User: The target is a DUF2383 domain-containing protein from Seamaeicola's relative Seonamhaeicola, possibly just one domain: MKNVTHIVEKLNDLLILSEEVENTYVKVSEKLKFTDNIAYSKKIGAERGKFVQFLKKELDKIDKGGETTLALKRRNHLIRTNYKKYFKIGNDLDFLEKVYEMEVLSVNKYDDLLSQINLPLTLCRMLLKQRDSIQARLHVIERGEPIMASSY

The starting design is a 70-residue minibinder: MSLRDVARYIVRVLVELALPNGEEKRETVRRILRAFRSGKIDFKTFHISLARFLVENMPDEAAERILKLM

Predicted structure:
Amino acid sequence: MKNVTHIVEKLNDLLILSEEVENTYVKVSEKLKFTDNIAYSKKIGAERGKFVQFLKKELDKIDKGGETTLALKRRNHLIRTNYKKYFKIGNDLDFLEKVYEMEVLSVNKYDDLLSQINLPLTLCRMLLKQRDSIQARLHVIERGEPIMASSY
Amino acid sequence: MSLRDVARYIVRVLVELALPNGEEKRETVRRILRAFRSGKIDFKTFHISLARFLVENMPDEAAERILKLM
């Protein structure tokens, strides 16, 4: 019983972060100037949006009736507000650094959930797939490779 | 999570591998354990590495059984 509550809380935390990451890419795609940064934001924002939908479905399966999610509503508002402040990307010069920081936090949050005891197999498989996609993009940035090369 | 808990996970994974899956898979698990025991990876990374191995290399029924113990 305690372990299921921890899984739901961690999955909820990951969902909130992932929604704010998606929102950040949408906002950035509307205000930046560099073509590659705009294109990256639109492509990856759409991908993160798909990840969000899968996370929502998994949360609904585990938190039947939504009782834990409802109890977390006020906490979620605070967490979301903090992410909005933290994820501000102001211009094209800061873009890659800020994206890197944001997506490192994303991988860390996936890993927090992946390290939980008694994680259902289907959830574990999905989380690994999503996490590995994000980690691959971080490696591209770390190597200094073009972010919009066809090797994506 | 204690070293005893780690050993328990490893023994159960190795038992599941002994029947159908062969020495190569067992050696992969041993490498993950050695990395943890030598301090090259922390427990969180060890846990995720083992979970990844289970998802990718074990029949679903066995992977599910072991994940419940982790």
């Amino acid at each position: 019983m305690k372990n299921v509550t921890h899984i739901v809380e961690k999955l909820n935390d990951l969902l909130i972060l992932s929604e704010e990451v998606e929102n950040t890419y949408v906002k950035v795609s509307e205000k930046l100037k560099f073509t590659d940064n705009i294109a990256y934001s639109k492509k990856i924002g759409a991908e993160r949006g798909k990840f969000v939908q899968f996370l929502k479905k998994e949360l609904d399966k585990i938190d039947k009736g939504g009782e834990t999610t409802l109890a977390l509503k006020r906490r979620n508002h605070l967490i979301r507000t903090n992410y909005k402040k933290y994820f501000k990307i102001g211009n094209d010069l800061d873009f890659l650094e800020k994206v890197y920081e944001m997506e490192v936090l994303s991988v860390n949050k996936y890993d927090d959930l992946l390290s939980q005891i008694n994680l259902p197999l289907t959830l574990c498989r999905m989380l690994l797939k999503q996490r590995d996609s994000i980690q691959a993009r971080l490696h591209v940035i770390e190597r200094g490779e073009p972010i919009m090369a066809s090797s994506y | 999570m204690s070293l005893r808990d780690v050993a328990r996970y490893i023994v159960r994974v190795l038992v599941e591998l002994a029947l159908p899956n062969g020495e190569e898979k067992r050696e992969t698990v041993r490498r993950i354990l050695r990395a943890f025991r030598s301090g090259k990876i922390d427990f969180k990374t060890f846990h995720i590495s083992l979970a990844r191995f289970l998802v990718e290399n074990m029949p679903d029924e066995a992977a599910e059984r072991i994940l419940k113990l982790m």

Where do they meet?

Advisor: The structures and the effect of every substitution are inferred from computer predictions, not measured. Residues numbered up to 70 here are the binder's, and those above 100 are the target's.

Binder helices 3 and 4 cover a mostly helical site. Ile48 rests against the target's Asp111, Leu114 and Ser115, and His47 against Ser115. Val55 meets Cys124, Arg125 and Leu128, while Asp60, Glu64 and Leu67 gather around Leu121. Salt bridges join Lys44 to Asp112, Arg52 to Asp132, and Asp60 to Arg125.

User: What does the first round, E16R/L19P/A63G, do?

Advisor: It is expected to hurt badly. Positions 16 and 19 make no lasting target contact, and position 63 grazes Leu121 either way. Contacts around Leu121 rearrange only modestly, so the cause may be internal, with proline disrupting helix 1. The starting design remains the current lead.

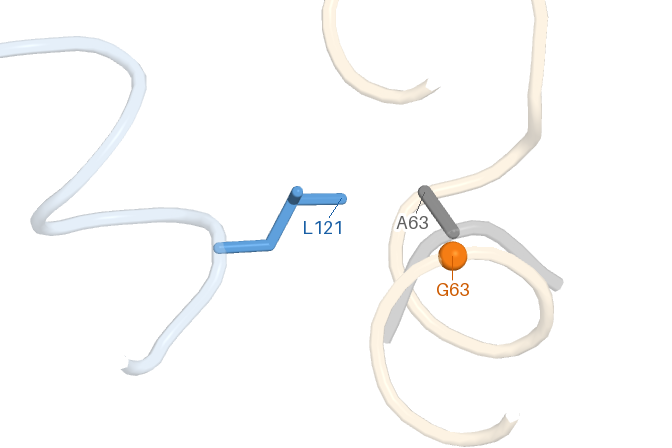
A63G beside the target's Leu121, with the old side chain gray, the new one orange and target residues blue. The close-ups each come from a single predicted structure, whose polar contacts are dashed; the discussion ignores those that don't recur across predictions.

User: How about H47T/I48Y/V55F/D60V?

Advisor: This should also hurt greatly, and the binder can no longer be placed reliably. Aromatic rings may be too bulky for the spaces Ile48 and Val55 fill, and valine cannot keep Asp60's salt bridge to Arg125.

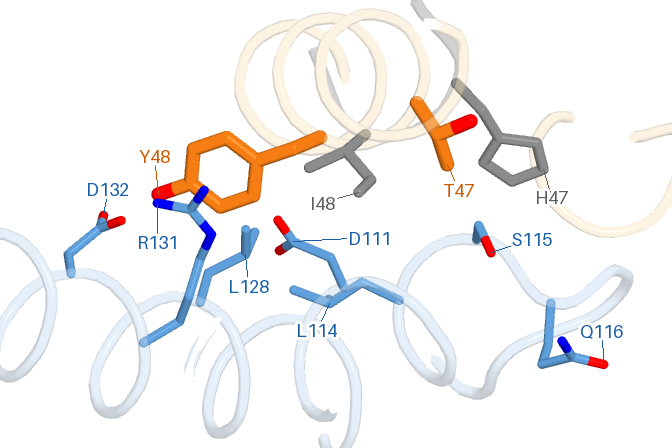
I48Y and H47T overlaid on the earlier pose, near target residues including Asp111, Leu114 and Ser115.

User: And H47M/L67E/K68H?

Advisor: These are expected to hurt, so they are dropped. The binder shifts, and Met47 reaches Ile117 as well as Ser115. However, Glu67 only brushes Thr122, whereas leucine lay against Leu121, and His68 loses a faint contact with Asn118. Putting a charge at hydrophobic position 67 plausibly outweighs any gain at 47.

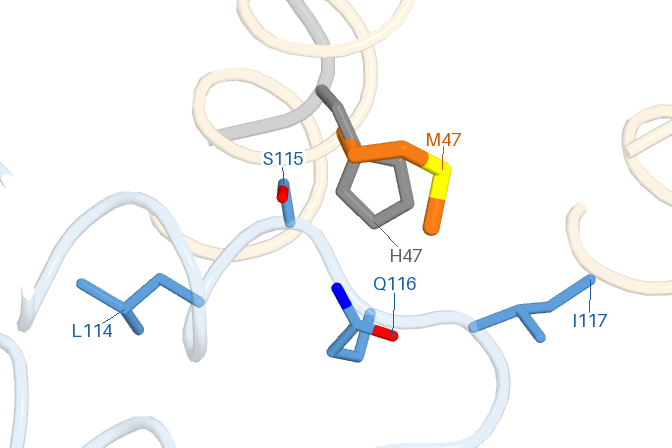
H47M with the target's Leu114, Ser115, Gln116 and Ile117.

User: What comes of A35D/H47F/S49A/L54A?

Advisor: The set is expected to help, and all four substitutions enter the current lead. Where histidine met only Ser115, Phe47 also covers the target's loop residues Gln116 and Ile117. Leu67 additionally picks up Cys124. The larger, hydrophobic ring is a likely contributor, since the other three positions have no stable target contact, but its effect is not isolated.

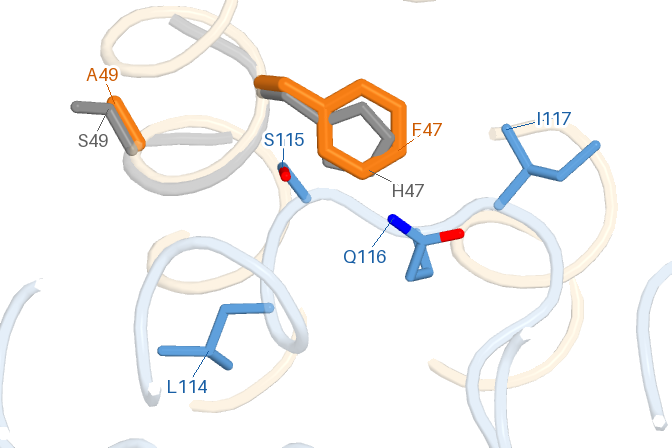
H47F and S49A, shown with the target's Leu114 through Ile117.

User: What about K44L/A51G/V55E/E64R?

Advisor: It is predicted to hurt severely, leaving no dependable binding arrangement. Leucine cannot replace Lys44's salt bridge to Asp112, and Glu55 brings a charge to where valine nestled against Cys124 and Leu128. Gly51 may also loosen helix 3.

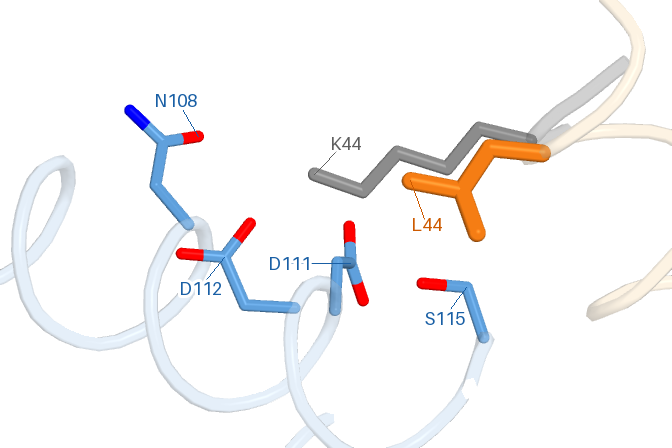
K44L superimposed on the earlier pose, with the target's Asn108, Asp111, Asp112 and Ser115.

User: How does I48R/V55D/L67I fare?

Advisor: Expect it to hurt a great deal. In the current lead, Ile48, Val55 and Leu67 cover the target's Leu114, Leu128 and Leu121, respectively. The variant's placement is uncertain, but making two of these residues charged probably spoils that hydrophobic match.

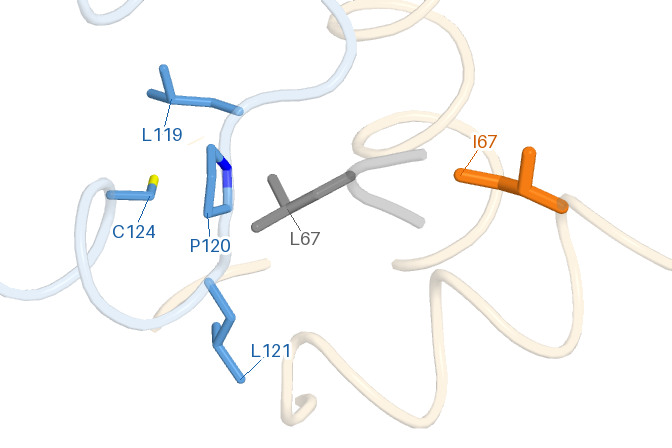
L67I laid over the earlier pose, with the target's Leu119, Pro120, Leu121 and Cys124.

User: And K44T/A51L/L67A?

Advisor: This round should hurt heavily too, and its contacts cannot be trusted. Thr44 lacks the charge that paired with Asp112, and Ala67 is probably too short to span Leu121 and Cys124. Leucine might also crowd the spot where Ala51 just reaches Cys124.

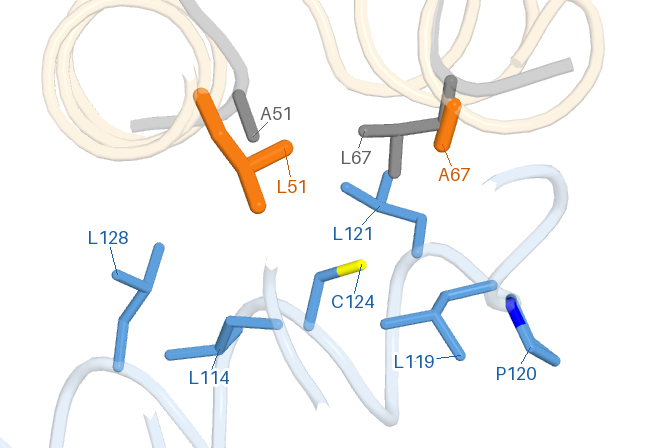
L67A and A51L among target residues including Leu114, Leu121, Cys124 and Leu128.

User: What does Y9A/R37E/L69F do?

Advisor: It is expected to help, and this variant becomes the current lead. None of the three positions keeps a contact with the target before or after, so the contacts do not explain the gain.

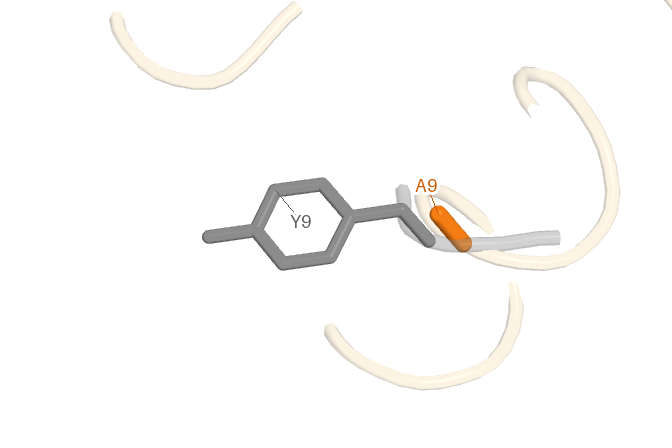
Y9A, with no target residue near enough to draw.

User: How about K44Q/F47H/I48R/V55A?

Advisor: Together they are predicted to hurt substantially. Gln44 loses the Asp112 salt bridge, and His47 only skims the stretch that phenylalanine covered. Ala55 has a backbone hydrogen bond to Arg125 but gives up valine's packing. Arg48 retains isoleucine's neighbors and adds a hydrogen bond to Ser115, which apparently cannot make up for the losses.

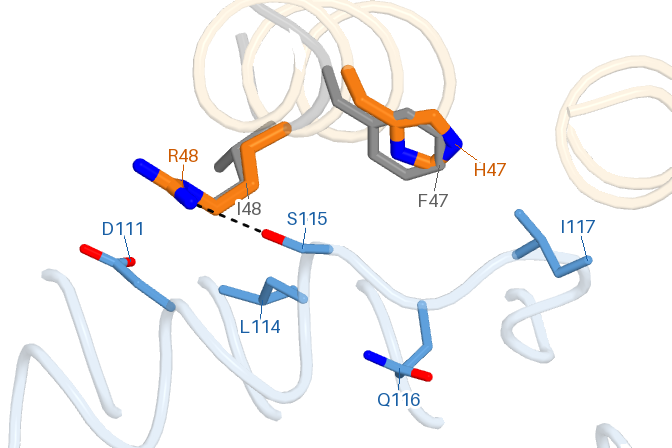
I48R and F47H with the target's Asp111 and Leu114 through Ile117.

User: And V15L/E23G/A63G?

Advisor: Little difference is expected, so the current lead stays. Positions 15 and 23 remain without lasting target contacts, and Gly63 grazes Leu121 as alanine does. This suggests that the first round's damage came mainly from E16R or L19P rather than A63G.

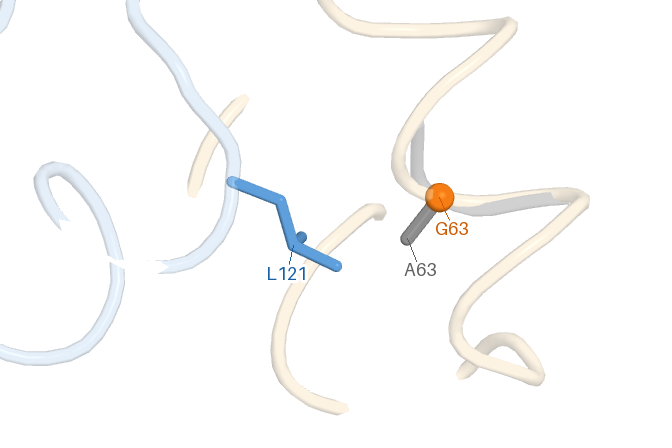
A63G next to the target's Leu121.

User: What happens with I48V/A51G/A63L/K68G?

Advisor: The combination is expected to hurt sharply, with no clear position for the binder. Valine offers less surface than Ile48 to Leu114 and its neighbors, while Leu63 adds bulk beside Leu121. Two new glycines could also destabilize the helices that form the interface.

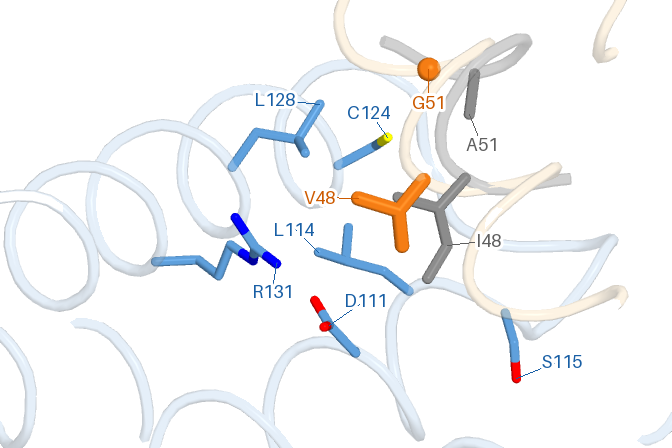
I48V and A51G with target residues including Leu114, Ser115, Cys124 and Leu128.

User: What about R52N/E56D/D60S/K68T?

Advisor: It should hurt considerably. The new arrangement is unresolved, but neutral residues at 52 and 60 cannot form the salt bridges to Asp132 and Arg125. Asp56, meanwhile, preserves a negative charge that sat near Asp132. The variant may therefore lose attraction while keeping repulsion.

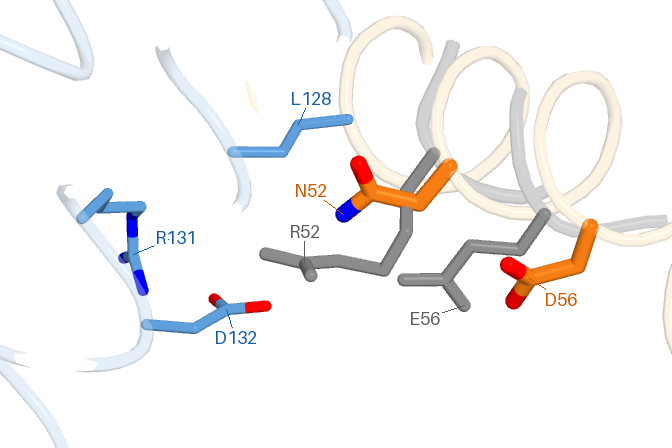
R52N and E56D mapped onto the earlier pose, with the target's Leu128, Arg131 and Asp132.

User: And F47Y/I48L/R52E/V55L?

Advisor: These are predicted to hurt badly, and no convincing complex emerges. Glu52 could be repelled by Asp132, arginine's former partner, despite the nearby Arg131. The leucines stay hydrophobic but differ in shape from Ile48 and Val55, and Tyr47 adds a hydroxyl by the target loop. Their separate effects are unknown.

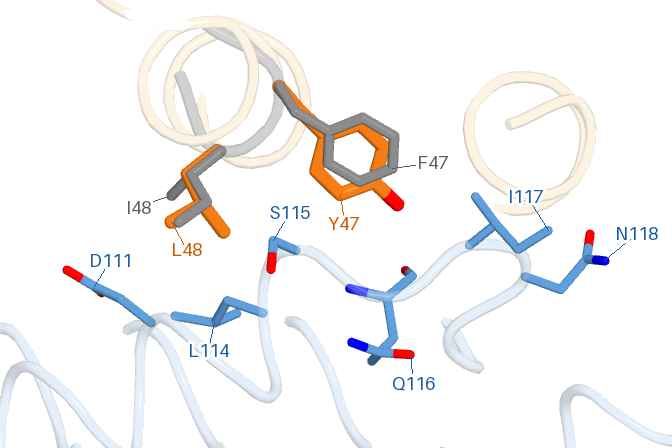
I48L and F47Y overlaid on the earlier pose, with the target's Asp111 and Leu114 through Asn118.

User: How does R12A/L14A/F43Y compare?

Advisor: It is expected to leave things about the same and is not carried forward. Neither the old nor the new side chains engage the target consistently.

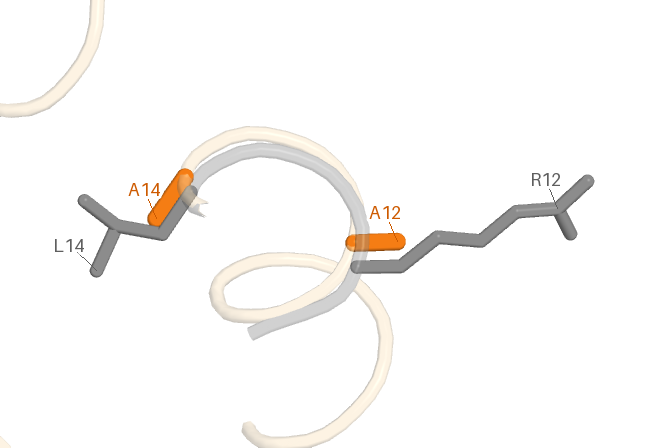
R12A and L14A, with no target residue close enough to show.

User: What comes of E56Y/D60W/A63V/K68Y?

Advisor: This round should hurt greatly, and where the binder sits becomes unclear. Tyr56 removes the like charge near Asp132, but Trp60 sacrifices the Arg125 salt bridge. Larger residues at 60 and 63 may also crowd Leu121.

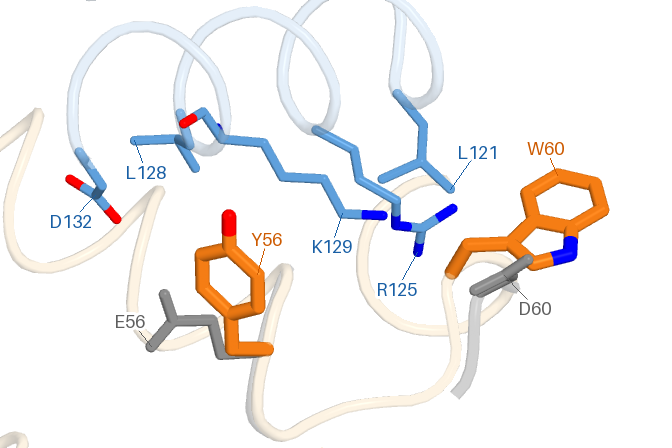
D60W and E56Y placed on the earlier pose, with the target's Leu121, Arg125, Leu128, Lys129 and Asp132.

User: And F43Y/F47Y/A63G/K68S?

Advisor: They are expected to hurt markedly. Tyr47 keeps Ser115 but loses Gln116 and Ile117, and Leu67 comes away from Leu121 and Cys124. New contacts, including Ser68 against Asn118 and Glu64 against Pro120, do not appear to compensate. F43Y and A63G each occurred in a neutral round, so suspicion falls on F47Y, although K68S or the combination could be responsible.

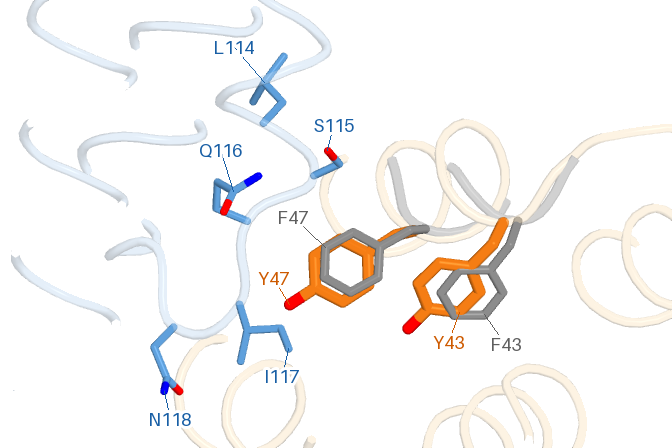
F47Y and F43Y with the target's Leu114 through Asn118.

User: Which design comes out best overall?

Advisor: The one combining A35D/H47F/S49A/L54A with Y9A/R37E/L69F. It has a confidently modelled interface and is predicted to improve on the start: MSLRDVARAIVRVLVELALPNGEEKRETVRRILRDFESGKIDFKTFFIALARFAVENMPDEAAERILKFM

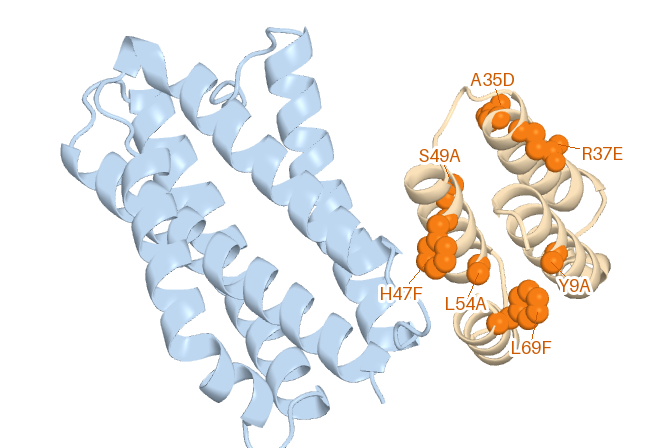
The whole final complex, with the target pale blue, the binder pale orange and side chains that differ from the start as orange spheres.

User: What does this target want from a binder?

Advisor: The predictions favor a hydrophobic strip along binder helices 3 and 4: phenylalanine at 47 over the target's Ser115 to Ile117, isoleucine at 48 against Leu114, compact valine at 55 against Cys124 and Leu128, and leucine at 67 across Leu121 and Cys124. Around it they favor complementary charges, with Lys44 facing Asp112, Arg52 facing Asp132, and Asp60 facing Arg125.

They disfavor putting charges in that strip, markedly resizing its aliphatic side chains, removing the salt bridges, and probably placing tyrosine at 47 or proline within a helix. Because every round combines substitutions, each of these single-position preferences remains an inference.